Side-chain substitutions at a nanobody interface with an Aureoumbra lagunensis lipocalin-family protein

A site that combines exposed nonpolar side chains, a charged lysine and open stretches of backbone poses a mixed chemical problem: a binder has to cover the greasy surface while compensating any polar groups it removes from water. The site considered here, formed from helix, strand and loop residues, belongs to a lipocalin/cytosolic fatty-acid binding domain-containing protein from Aureoumbra lagunensis, and the binder is a 113-residue nanobody. All structures and effects on binding described here come from computational prediction, and none is measured in a laboratory.

Target sequence, possibly one domain of the full protein: MSDPSYIIGTWRSVAHDGEMDKFFTERGIPFPIRKILTLMADHGEVIFEIKNNELVETEVGTFKNTVKEGRPLDGTKVPFVAPDGVKGMTYYEFSDGMIKIIEVVTEDDQVIHEFKQEGDKVIRKISNSKSGTFFTITLARK

Starting nanobody sequence: EVQLVESGGGVVQPGGSLRLSCVASRITVSDDIMAWYRQTPGNQRDWLATIIPDGTIFYADSVKGRFTVSRDNAKNTVYLQMNSLRPEDTALYYCRDFLDNYWGQGTLVTVSS

A model of the two together, with the target as the first chain:
């Protein structure tokens, strides 16, 4: 199935696994911020919507919500800035039966988000293409 | 559009002081994780300090005791007070809004006699 609609809605983080601190360290995130991001991932809430043929992600935070710029469903690449300040591109892809969001710094330096359906949950796997380091967040509908 | 505008850079002698400002628009600095970084040519941006919404401040070991972060919510501004400056503090200094992932254009600090 190529229909991305399974991601639409409000999701809460209910579990995580893998090498989250190692991943953040590899992406240049300093220690105090790594702890904050880990806490947000453990208790986070995310909203996915399709607006104007774009996949839009809203991160629900304790202090404020953060709306990410939409990623066109046709795979058009849009600008983004990596955590270390280096400019890159990001895009939506549907392959292997799942939604993928790709963040490209260089051809060999990418962060890949994969959203796999597992029953009534979605497993979001976030990996560093260069090192192979990854972690997962289990999402349940709110 | 979110903008972060750094100012206050300049030329100063070793041992001197400078105060940098980061004025934000279209975000509220007290609701965000605000950070200071610096960069020398050919190198990655180095993290210096972070202030989070509850007012807690973290510093990199390299600047602890010499640099102080403060925030003025009425002016929507974050400051970096730099004391006892050394030639190795010469760099382009950036303000960052971490949650929305915006960076300023930077302000240049030169420490030389």

Numbering runs sequentially along each chain and follows no antibody scheme. In the starting model, binder Ile33, Trp47, Thr50, Phe58 and Phe98 cover a nonpolar patch made of target Pro30, Pro32, Ile33, Ile36 and Leu37. Binder Asp32 and Asp100 form salt bridges with target Lys64, binder Leu99 lies against that lysine, and binder Pro53 meets target Phe63. Binder Arg96, Asn101 and Trp103 engage the target segment from Val81 to Gly85. In each round, a script alters the parent sequence, meaning the best design so far, and the variant is compared with that parent.

In round 1, the CDR2 substitution p.Pro53Asn underperforms the parent sequence in silico. The proline rests against target Phe63, whereas the asparagine variant yields no reliable pose from which to read contacts. A rigid, nonpolar ring plausibly suits this aromatic neighbor better than a polar amide does, and Pro53 is retained.

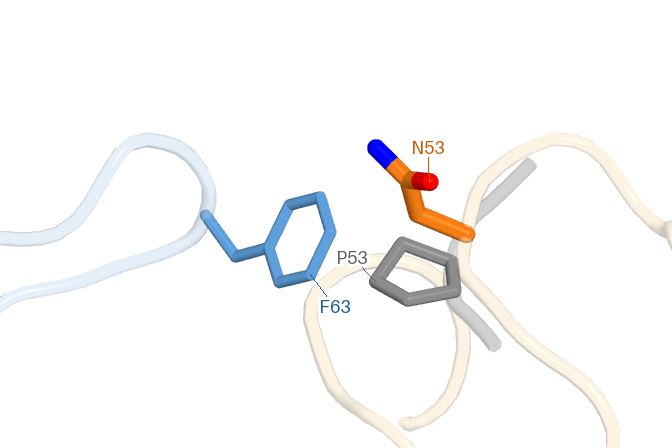
Close-up of p.Pro53Asn with target Phe63, showing the old side chain in gray, the new one in orange and the target residue in blue. Throughout, dashed lines are the polar contacts of just the one model drawn; the discussion ignores those that don't recur across predictions.

Round 2 combines p.Ile33Leu in CDR1 with p.Arg96Phe in CDR3, and the pair outperforms the parent in silico. Binder residue 33 keeps its contact with target Ile36 and exchanges target Ile33 for Phe63. At binder position 96, the arginine's packing and backbone hydrogen bond with target Pro83 give way to a glancing contact, and binder Phe98 loses target Leu37. These changes do not readily explain the gain, and neither substitution can be credited alone. Both are carried forward.

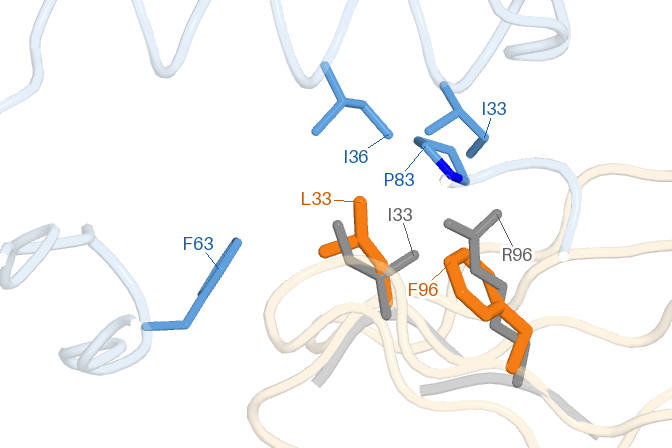
The substitutions p.Ile33Leu and p.Arg96Phe, with target Ile33, Ile36, Phe63 and Pro83.

With p.Ile57Lys in CDR2, round 3 roughly matches the parent in silico. Neither side chain makes a lasting contact with the target, which probably explains why a charge can replace a hydrocarbon with so little effect. The parent is unchanged.

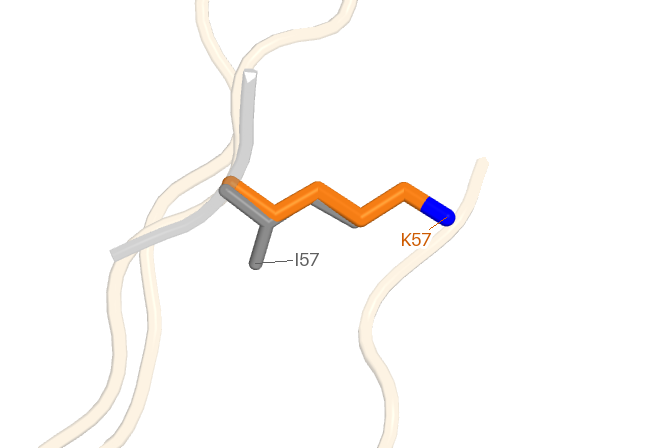
The substitution p.Ile57Lys, with no target residue near enough to be drawn.

Round 4 introduces p.Leu99Gln in CDR3 and underperforms by a wide margin in silico. In the parent, the leucine lies against target Met40 and Lys64, but the variant cannot be placed on the target with confidence. Methionine and the hydrocarbon stem of lysine both offer nonpolar surface, for which glutamine is likely a poorer partner. Leu99 stays.

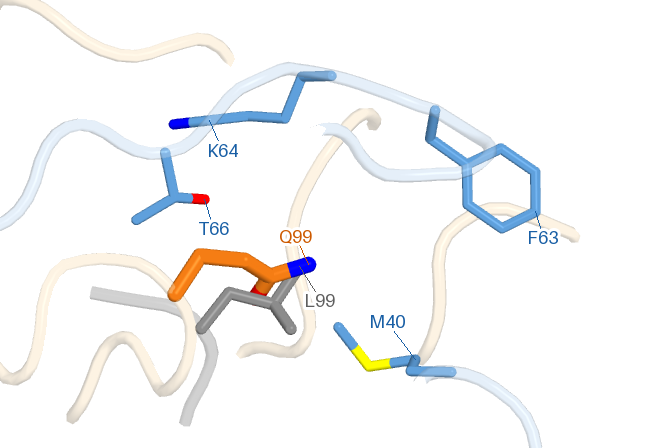
The substitution p.Leu99Gln, with target Met40, Phe63, Lys64 and Thr66.

The round 5 variant, p.Phe96Asn in CDR3, outperforms its parent in silico. The phenylalanine only grazes target Pro83, and the asparagine has no persistent target contact. Elsewhere, binder Asn101 gains a hydrogen bond to the backbone of target Ala82, binder Leu33 shifts from target Ile36 to target Ile33, and binder Leu99 loses target Met40. The benefit may be indirect, with the removal of a bulky, little-used ring letting CDR3 settle against the target backbone. Asn96 joins the parent sequence.

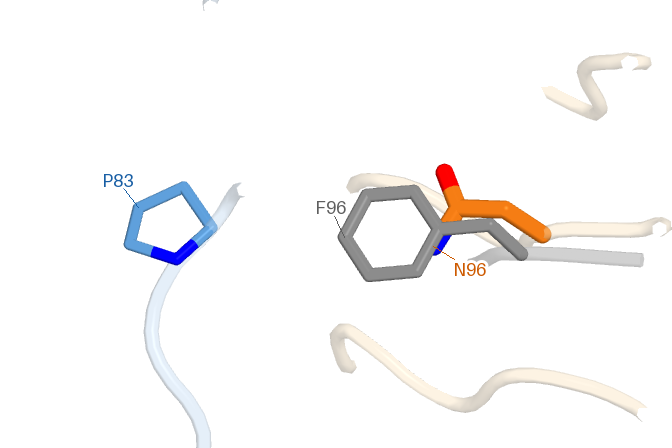
The substitution p.Phe96Asn, with target Pro83.

In round 6, p.Phe58Leu in CDR2 underperforms in silico. Both side chains contact target Pro32, so the difference may lie in the quality of that contact. An aromatic face can stack against a proline ring and interact with its C–H groups in a way that the smaller, branched leucine cannot. Phe58 is kept.

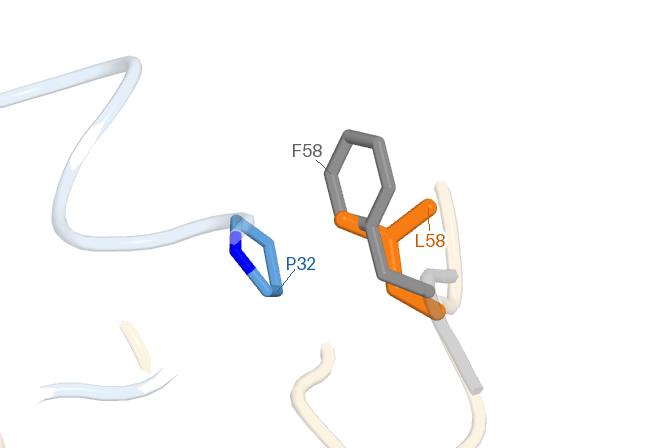
The substitution p.Phe58Leu, with target Pro32.

Round 7 brings p.Ile27Phe to CDR1, and the variant outperforms the parent in silico. Isoleucine and phenylalanine each make only marginal contact with target Lys64, so the interface contacts do not explain the result. An effect on the shape of CDR1 is possible but unproven. Phe27 is carried forward.

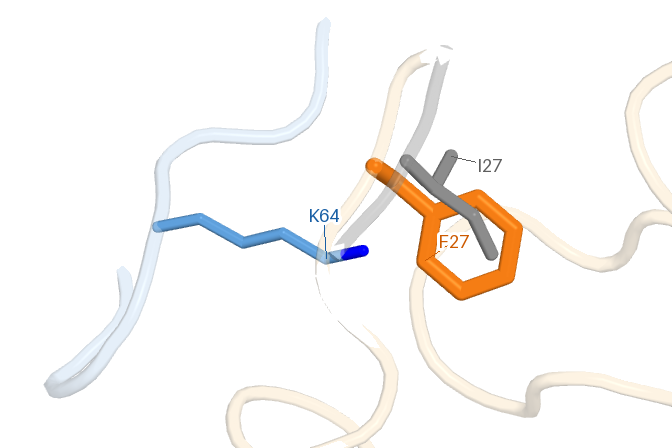
The substitution p.Ile27Phe, with target Lys64.

The CDR1 substitution p.Ser30Gly, in round 8, performs about as well as the parent in silico. Neither residue holds a contact with the target, and losing the hydroxyl while freeing the backbone appears to matter little. The parent keeps Ser30.

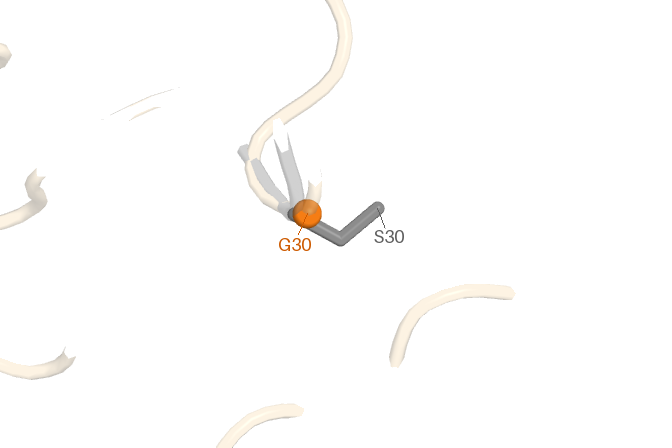
The substitution p.Ser30Gly, with no target residue within drawing distance.

Round 9 pairs p.Asp31Tyr in CDR1 with p.Phe98Met in CDR3, and together they underperform severely in silico. Tyrosine preserves the aspartate's contact with target Phe63. Binder Phe98, however, spans target Ile29, Ile33 and Leu37 in the parent, and methionine reaches only Ile33. New contacts from binder Thr50, Ile52 and Leu99 to target Ile33, Ile36 and Met40, respectively, do not compensate. Loss of the broad ring over the nonpolar patch is a plausible cause, although the tyrosine may share the responsibility. Neither substitution is kept.

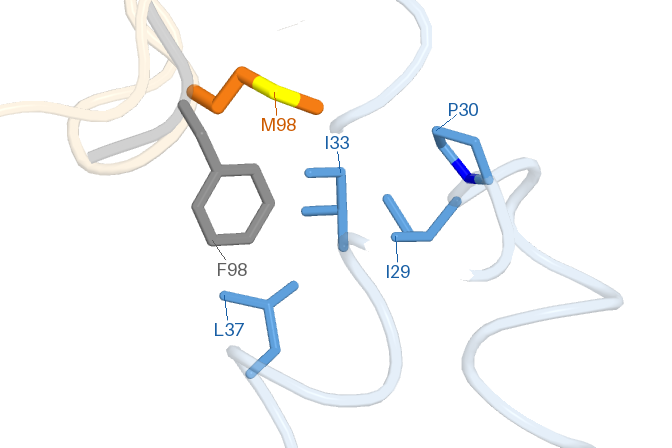
The substitution p.Phe98Met, with target Ile29, Pro30, Ile33 and Leu37.

In round 10, p.Asp100Asn in CDR3 greatly underperforms the parent in silico. The aspartate forms a salt bridge with target Lys64, while the asparagine merely brushes target Lys64 and Thr66. Because the two side chains are nearly the same size and shape, the result points to the negative charge as the important feature. Asp100 remains.

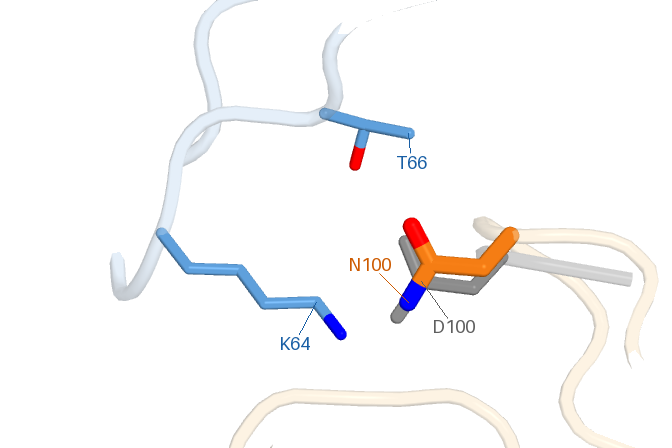
The substitution p.Asp100Asn, with target Lys64 and Thr66.

Round 11 places p.Asp100Ser at the same position and also underperforms in silico, though less severely. Serine replaces the salt bridge with a hydrogen bond to target Lys64. The three residues seen here suggest a graded preference, in which an ion pair serves best, a neutral hydrogen bond recovers part of its value, and a loosely placed amide serves worst. The parent again keeps Asp100.

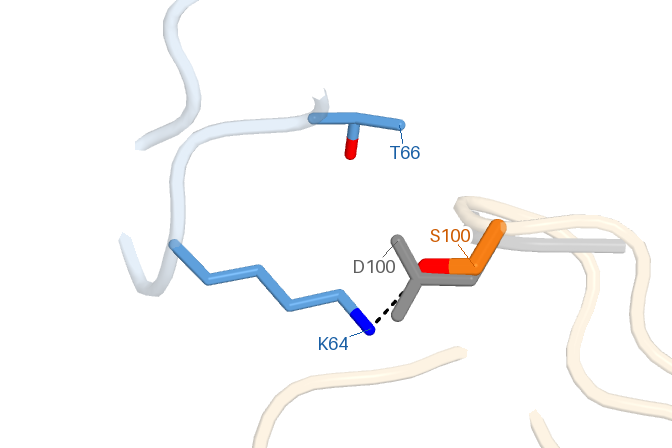
The substitution p.Asp100Ser, with target Lys64 and Thr66.

With p.Asp31Glu in CDR1, round 12 is about level with the parent in silico. Both acids lie against target Phe63, so charge and contact are preserved and the extra methylene seems to add nothing. Asp31 stays.

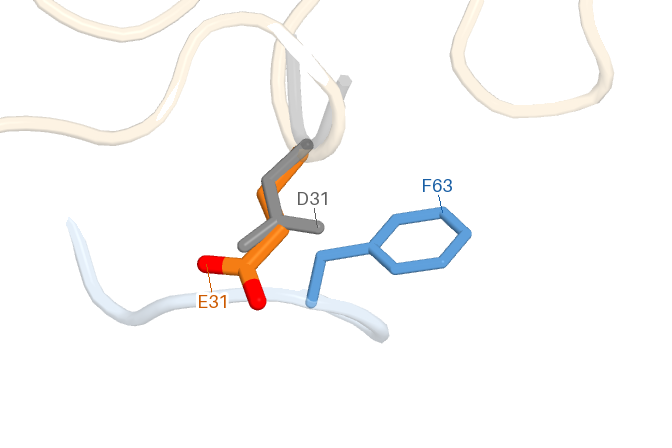
The substitution p.Asp31Glu, with target Phe63.

The round 13 substitution, p.Phe27Glu in CDR1, underperforms in silico. The phenylalanine's slight contact with target Lys64 disappears, and the lysine changes partners. It gains a hydrogen bond with binder Thr28 and both packing and a salt bridge with binder Asp31, but loses the salt bridge it makes with binder Asp97 in the parent. The order of phenylalanine above both isoleucine and glutamate would fit a role for the ring in organizing the loops near the lysine. Added polar contacts evidently need not improve a prediction, and Phe27 is retained.

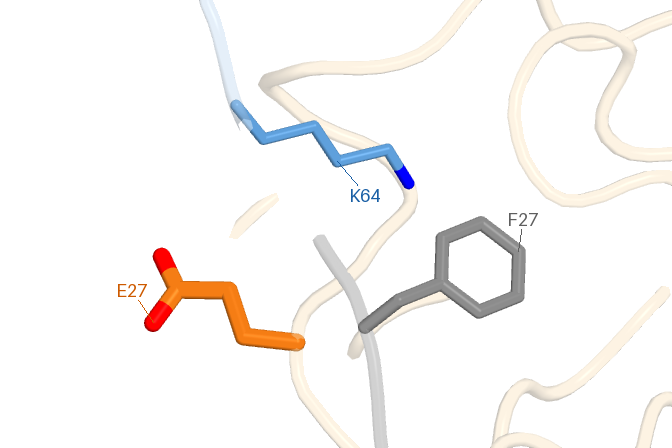
The substitution p.Phe27Glu, with target Lys64.

Round 14 combines p.Thr50Leu and p.Ile57Lys, both in CDR2, and outperforms the parent in silico. Threonine scarcely reaches target Ile33, whereas the longer, wholly nonpolar leucine side chain fits against both target Pro32 and Ile33. Binder residue 57 still has no lasting target contact. Since p.Ile57Lys alone is neutral in round 3, albeit in an earlier parent, the leucine is the likely source of the gain. Both substitutions are carried forward.

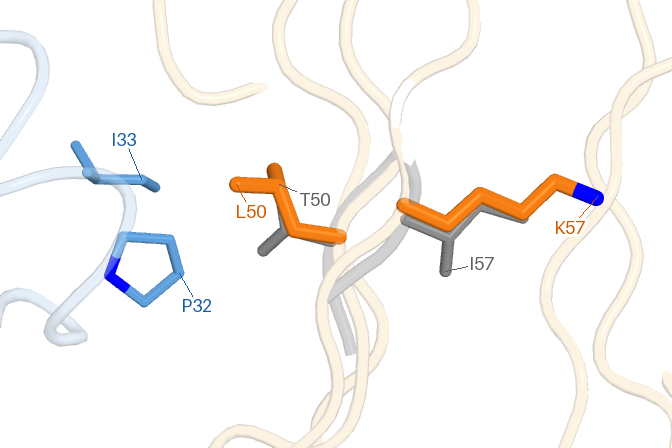
The substitutions p.Thr50Leu and p.Ile57Lys, with target Pro32 and Ile33.

In round 15, p.Leu50Pro in CDR2 underperforms heavily in silico. Proline keeps the contact with target Pro32 but loses target Ile33, and a new contact between binder Ile52 and target Ile36 does not make up the difference. Like threonine, proline probably lacks the reach of leucine, and its constrained backbone, which has no amide hydrogen, may also distort the local structure. Leu50 is kept.

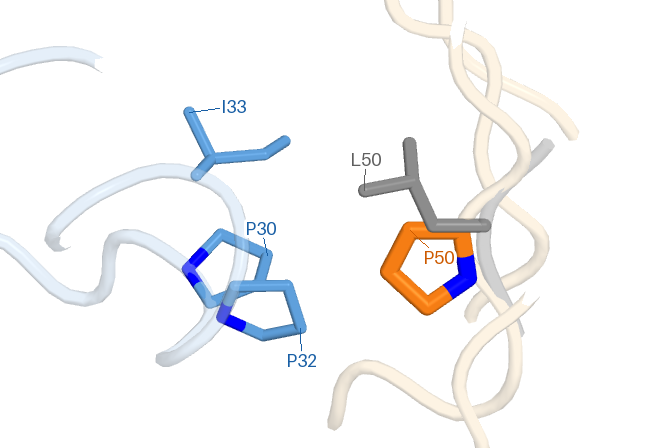
The substitution p.Leu50Pro, with target Pro30, Pro32 and Ile33.

The best design overall is the round 14 variant, which differs from the start by p.Ile27Phe, p.Ile33Leu, p.Thr50Leu, p.Ile57Lys and p.Arg96Asn. It far outperforms the starting nanobody in silico, and its interface is predicted with confidence.

Final nanobody sequence: EVQLVESGGGVVQPGGSLRLSCVASRFTVSDDLMAWYRQTPGNQRDWLALIIPDGTKFYADSVKGRFTVSRDNAKNTVYLQMNSLRPEDTALYYCNDFLDNYWGQGTLVTVSS

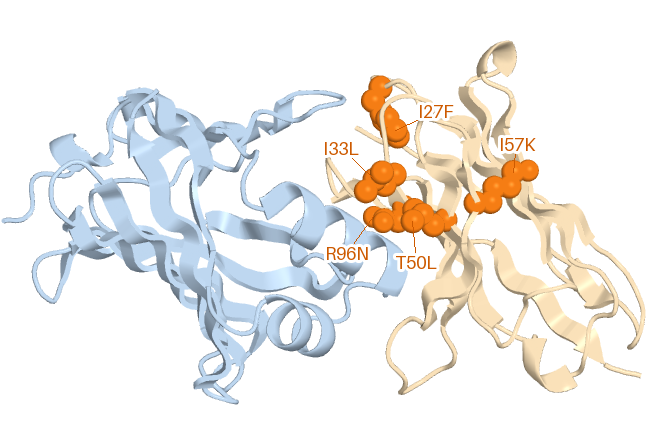
The whole final complex, with the target in pale blue, the binder in pale orange and the side chains that differ from the start as orange spheres.

Against this target, the predictions favor broad hydrophobic coverage of the patch formed by target Ile29, Pro30, Pro32, Ile33 and Leu37. On the binder, this means leucine at position 50, an aromatic ring at 58 and probably phenylalanine at 98, alongside Leu33 and the untested Trp47. Around target Lys64 they favor negative charge together with nonpolar packing: binder Asp100 and Leu99 have direct support, while Asp32 and Asp97 make modelled salt bridges that no round probes. Binder Pro53 covers target Phe63. The modelled interface is completed by a hydrogen bond from the backbone of binder Leu99 to target Thr66, hydrogen bonds from binder Asn101 to the backbone of target Val81 and Ala82, and binder Trp103 lying against target Asp84 and Gly85.

At the margins of the binder's interface, the predictions prefer phenylalanine at position 27 and asparagine over phenylalanine at 96, apparently for indirect reasons, and they tolerate Gly30, Glu31 and Lys57. They disfavor polar amides at binder positions 53 and 99, leucine at 58, glutamate at 27, proline at 50, the combination of Tyr31 with Met98, and removal of the negative charge at 100.